User: The target is a HEAT repeat protein from Stratiformator vulcanicus.

Target sequence: MGETQRPDPQAGSKRIMQLRGEVPTEADRARVDLAGLCRASADPDETRREQAVATIENLGTPQPEAVPVLTPLIGPDEPADSVYWAVTLLGRLGDACPDDAAEAVASALSKTYSMHVRQRAAWALGKIGIRSDSIRESVAAAAKAADSRLARLAERAIDQG

Starting minibinder: MSEEIKRIVLDFLPSAKMAMEEHAKDVKKYVKEGNLEGLIKAIKKRPNEFKIPVNFLIEQIKEQAAKE

Modelled complex:
Amino acid sequence: MGETQRPDPQAGSKRIMQLRGEVPTEADRARVDLAGLCRASADPDETRREQAVATIENLGTPQPEAVPVLTPLIGPDEPADSVYWAVTLLGRLGDACPDDAAEAVASALSKTYSMHVRQRAAWALGKIGIRSDSIRESVAAAAKAADSRLARLAERAIDQG
Amino acid sequence: MSEEIKRIVLDFLPSAKMAMEEHAKDVKKYVKEGNLEGLIKAIKKRPNEFKIPVNFLIEQIKEQAAKE
Repeated sequence: MGETQRPDPQAGSKRIMQLRGEVPTEADRARVDLAGLCRASADPDETRREQAVATIENLGTPQPEAVPVLTPLIGPDEPADSVYWAVTLLGRLGDACPDDAAEAVASALSKTYSMHVRQRAAWALGKIGIRSDSIRESVAAAAKAADSRLARLAERAIDQG
Repeated sequence: MSEEIKRIVLDFLPSAKMAMEEHAKDVKKYVKEGNLEGLIKAIKKRPNEFKIPVNFLIEQIKEQAAKE
């Protein structure tokens, strides 16, 4: 519960107003449970999923301290949508993303992941930069994918790196 | 509309078609097997599988437009 605020028992009319468009401060961003948000994006409950996704979409670039929290969310046994958003947040770090996190993002190019995860990983590597020969090989393989969007995103990542 | 934005959109279309074809294959498989639980699960999955790639497409378009 990032920001709490409203005590009004007449929730309908006050709730709309209480979700104002305040820009999060740097301290607010540091306290957001990013792992919880990424996992909530895969929650069985549609309302919880949509709220989590909307929050992540409005977060912007996370703090570098988020890397140790986000990186473990990338794995073949993790829900696809959790992986997707962890990869997204790491990609938003761009140059600030450390090499070990970049390796984790590159692992999400694997055929074991849903296509939307693979596509987002290719996008993220374009933002992060190609950090190793191993990553370059993974991206080059993705550039040959039958899926035109994945192939194009991977090509862009190579051209940038 | 720039050529790069046109390309982003046109690359998405075959990708979206492939995703729908994979979904259709899953549905056909569950129907053939008589797997009602799997069928319901696959049908419930479809809106999320489409919504996320579309929102990412919109993001790509906006990012590219901002560079241009």

Reply: All structures and effects described here come from computed predictions of the interface, not from measurements.

User: What does E63I do in binder helix 2?

Reply: It is predicted to be severely damaging. E63 hydrogen-bonds to target W123, which isoleucine cannot do, and the variant has no reliable pose. This position may need a polar side chain.

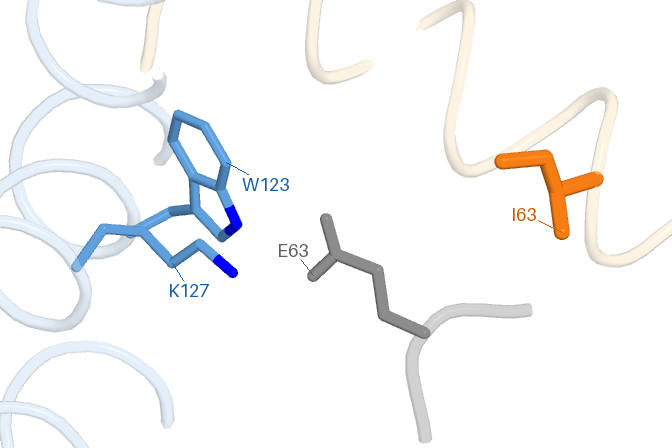
E63I overlaid on the earlier pose near W123 and K127, with the old side chain gray, the new orange and target residues blue. Dashes in these pictures mark polar contacts in a single prediction; the text follows the consensus of the predictions, so the two can differ.

User: And N48L, in the same helix?

Reply: It is predicted to be tolerated. Asparagine only grazes target R49, while leucine rests against target R49, E50 and V53. Losses elsewhere, including binder E4's salt bridge to target R152, may offset that packing. The starting design remains the incumbent.

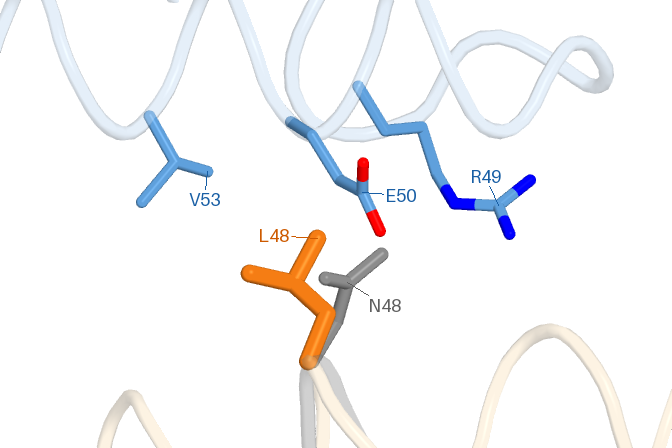
N48L in the new pose, beside target R49, E50 and V53.

User: What about I8W+S15H in helix 1?

Reply: Predicted binding is much weaker. I8 packs against target R156, and S15 hydrogen-bonds to target Q119 and D147. With two bulkier residues, no dependable pose emerges. Crowding is plausible, but either mutation could be responsible.

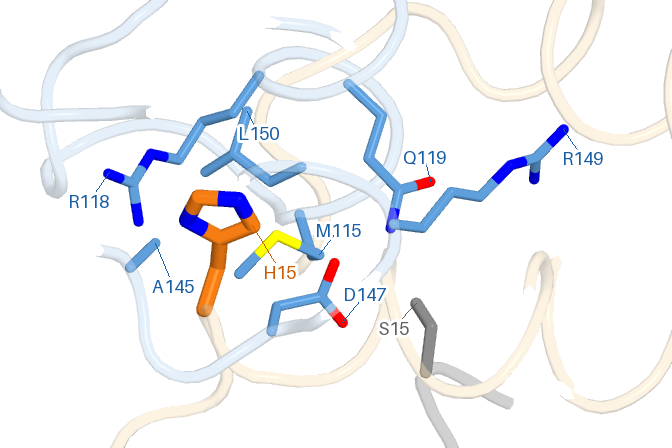
S15H overlaid on the earlier pose near target Q119, D147 and R149.

User: How does I52L+F56E fare in helix 2?

Reply: Predicted affinity is far lower, with no trustworthy pose. I52 contacts target Y84, while F56 nestles among target Q119, R120, W123, R149 and L153. Trading that broad aromatic surface for a charge is the likelier cause, though it isn't isolated.

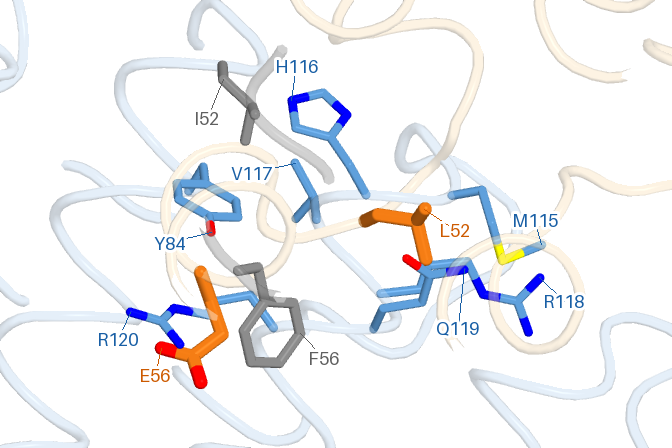
I52L+F56E overlaid on the earlier pose near target Y84, Q119 and R120.

User: Next is P14D, in helix 1.

Reply: It is predicted to be advantageous and becomes the incumbent. Proline hardly reaches target S148, whereas aspartate hydrogen-bonds to it, and binder E63 gains a salt bridge to target K127. Removing a proline may also steady the helix.

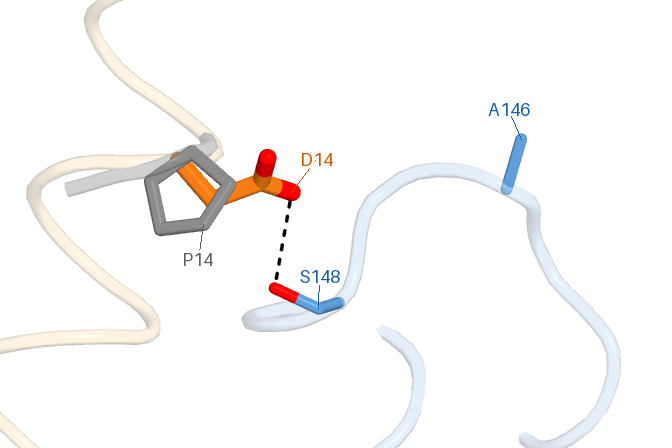
P14D beside target A146 and S148.

User: Does E49Q in helix 2 change anything?

Reply: Predicted binding is about the same. Neither side chain keeps a lasting contact with the target, and the incumbent stays.

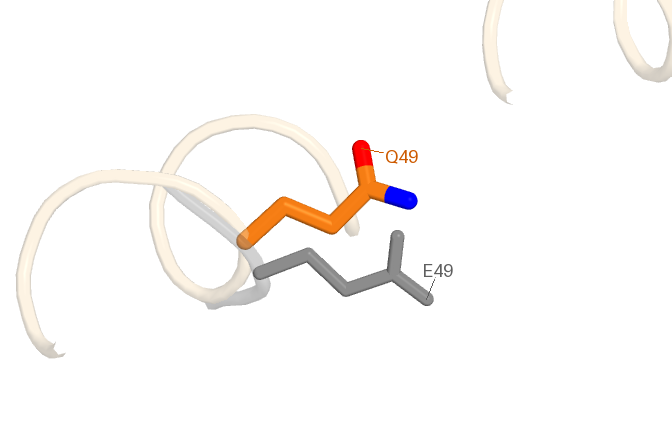
E49Q, with no target residue close enough to draw.

User: What about M18D+N48L, one in each helix?

Reply: The pair is predicted to be highly damaging. M18 packs against target A146 and D147, N48 skims target R49 and D81, and the variant cannot be placed reliably. Since N48L was tolerated earlier, suspicion falls on aspartate being repelled by D147.

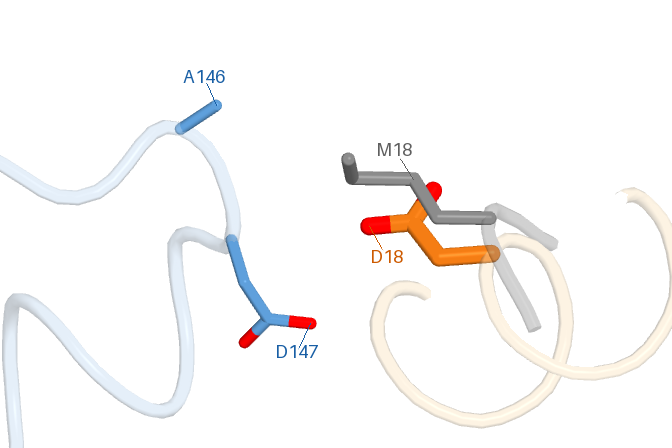
M18D overlaid on the earlier pose near target A146 and D147.

User: And D14L?

Reply: It is predicted to be tolerated, though the incumbent keeps D14. Leucine replaces the hydrogen bond to target S148 with packing. This suggests that P14D's benefit owes more to losing proline than to that particular bond.

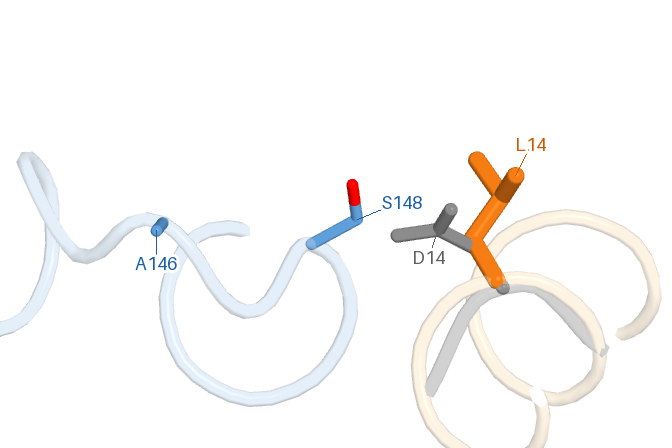
D14L beside target A146 and S148.

User: How about D11E in helix 1 with L57G in helix 2?

Reply: Predicted binding is much weaker for D11E+L57G. E11 keeps the salt bridge to target R152 but loses contact with target S148, and binder S15 loses its bond to target D147. Position 57 only brushes target R149 either way, although glycine could loosen its helix. The effects can't be separated.

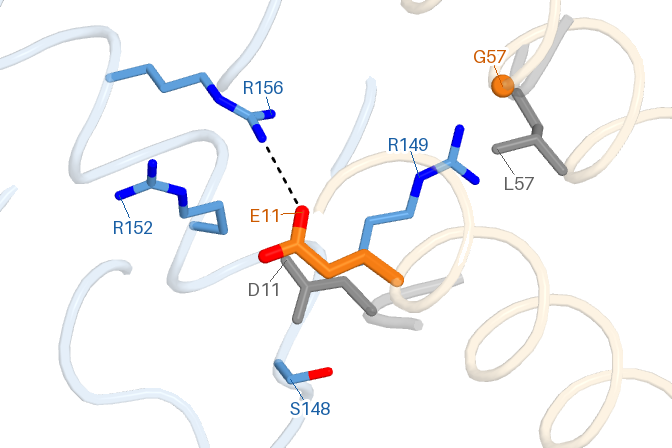
D11E+L57G near target S148, R149, R152 and R156.

User: What happens with M18S+I52R?

Reply: Predicted affinity is essentially unchanged, so neither is kept. Serine gives up the packing against target A146 and D147. Arginine retains contact with target Y84 and H116, reaches W85 and forms a salt bridge with D81. The gain and loss may cancel.

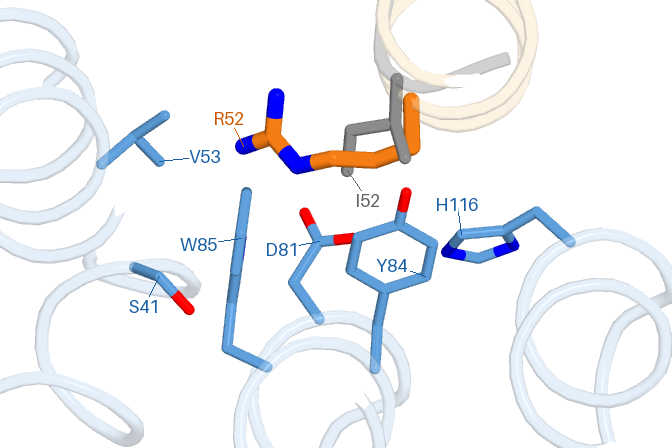
I52R among target D81, Y84, W85 and H116.

User: And E49Q+P53G, both in helix 2?

Reply: Predicted binding is stronger, making this the incumbent. Q49 now packs against target H116, and binder N48 hydrogen-bonds to target D81. G53 only grazes target R149, to which proline's backbone was bonded. Because E49Q alone was neutral, P53G probably matters, perhaps by relaxing the helix.

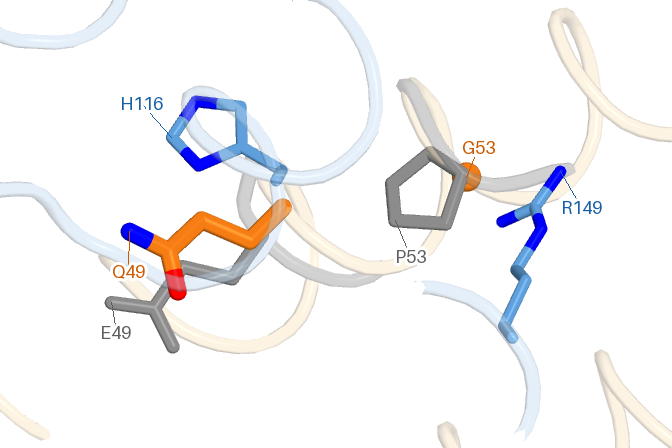
E49Q+P53G near target H116 and R149.

User: What does F12L+S15V do in helix 1?

Reply: It is predicted to be very damaging. Valine cannot make serine's hydrogen bonds to target Q119 and D147, leucine loses phenylalanine's faint contact with target R149, and the pose shifts. Either mutation could contribute.

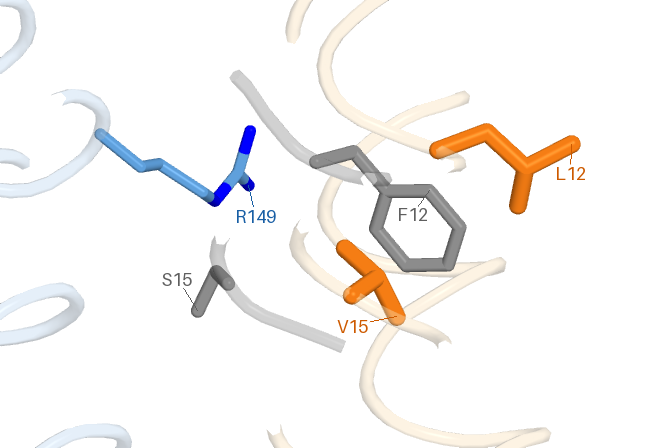
F12L+S15V in the new pose, near target R149.

User: Next is Q49D+Q60E, in helix 2.

Reply: Predicted affinity is higher, and this becomes the incumbent. Q60's hydrogen bond to target R149 gives way to salt bridges with both R149 and R152. D49 loses the packing against target H116 and sits near the like-charged target D81. Q60E therefore looks like the source of the gain, though it isn't tested alone.

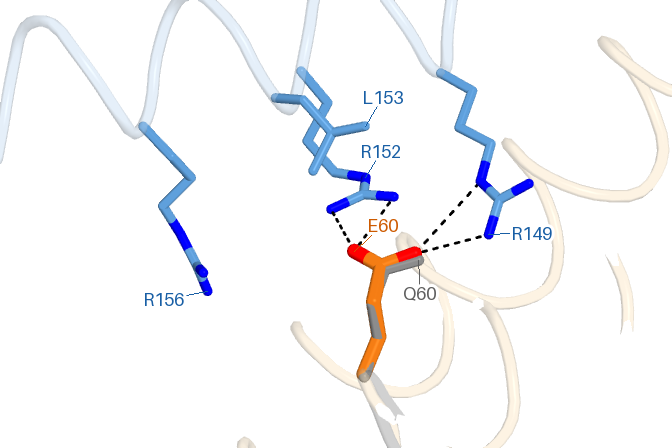
Q60E near target R149, R152, L153 and R156.

User: What about R7E+K51R, one in each helix?

Reply: Predicted binding is weaker. E7 still packs against target R152 and removes a pairing of like charges, but R51 loses lysine's salt bridge to target E50. That loss may outweigh any relief, or R7 may be useful despite its charge.

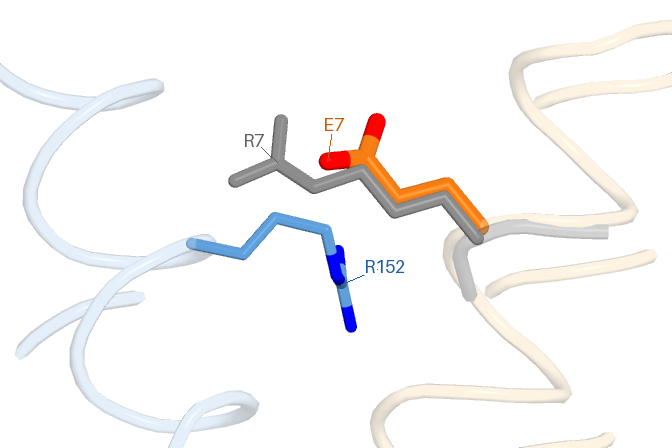
R7E beside target R152.

User: And I8L+N48L?

Reply: The pair is predicted to be damaging. L8 packs against target R152 as isoleucine does. L48 forfeits the hydrogen bond to target D81, and binder K51's salt bridge also goes. N48 lacked that bond when N48L was tolerated, which may explain the difference, although I8L could contribute.

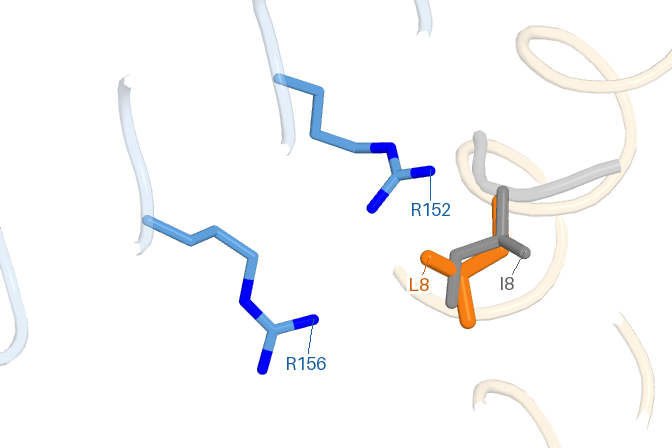
I8L near target R152 and R156.

User: How does F12I fare?

Reply: Predicted affinity is far lower. Both residues make only glancing contact with target R149, and binder D11 loses some packing against target R152. Those contacts don't explain so large an effect; phenylalanine may support the binder's own fold.

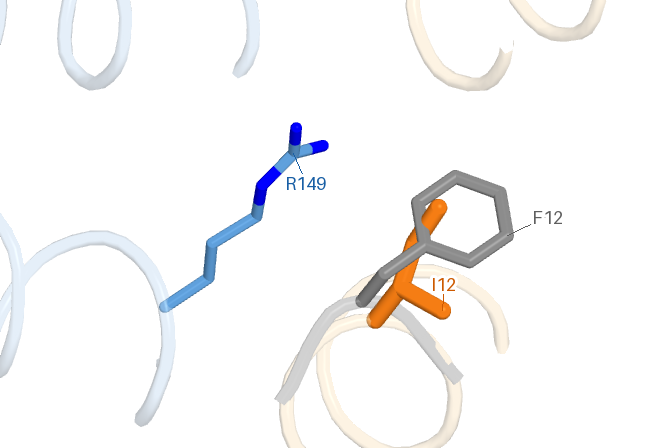
F12I beside target R149.

User: What about D14P+S15F?

Reply: Predicted binding is weaker. Proline returns to helix 1 and loses a marginal contact with target S148. F15 packs against target M115, H116 and Q119 but gives up serine's hydrogen bonds. A large residue can apparently fit here, yet the pair still does worse.

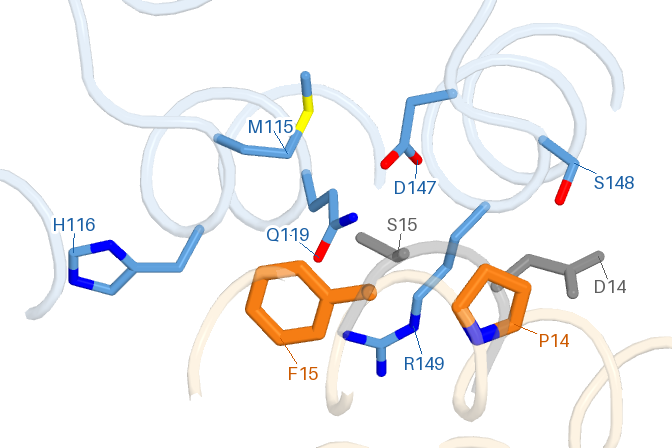
D14P+S15F near target M115, H116, Q119, D147 and S148.

User: And R7T+D11E, in helix 1?

Reply: It is predicted to be damaging. Threonine scarcely reaches target R152, against which arginine packs. E11 keeps the salt bridge to R152 but loses the hydrogen bond to target S148. Both D11E variants lose that bond, suggesting that aspartate's shorter reach fits better.

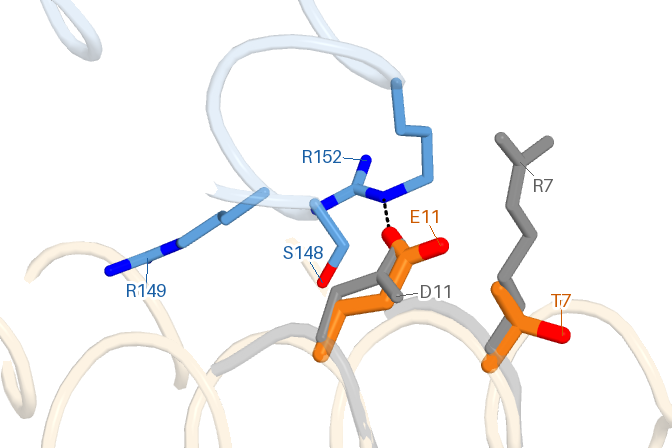
R7T+D11E near target S148, R149 and R152.

User: Which design is best overall?

Reply: The incumbent carrying P14D+E49D+P53G+Q60E. Its predicted binding is much stronger than the starting design's, and its interface is modelled with confidence.

Final sequence: MSEEIKRIVLDFLDSAKMAMEEHAKDVKKYVKEGNLEGLIKAIKKRPNDFKIGVNFLIEEIKEQAAKE

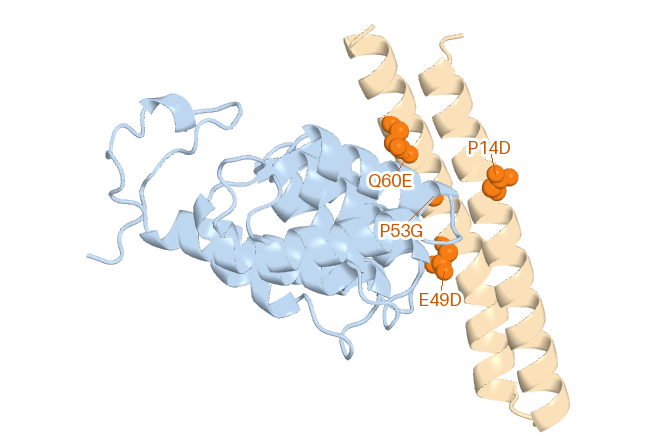
The final complex, with the target pale blue, the binder pale orange and side chains that differ from the start as orange spheres.

User: What does this target want from a binder?

Reply: The predictions favor acidic side chains facing its basic residues: binder D11 at target R152, E59 at R120, E60 at R149 and R152, and E63 at K127. Between these, they favor aromatic F56 packed against target W123 and its neighbors, and small, polar S15 bonding to target Q119 and D147. Binder N48 and K51 supply polar and positive partners for target D81 and E50, and F12 is worth keeping despite its slight contact.

Position 14 accepts aspartate or leucine, and position 52 appears to accommodate isoleucine or arginine. The predictions disfavor isoleucine at 12 or 63 and proline at 14. Less certainly, since the evidence comes from paired mutations, they argue against proline at 53, glutamate at 11 or 56, and aspartate at 18, beside target D147.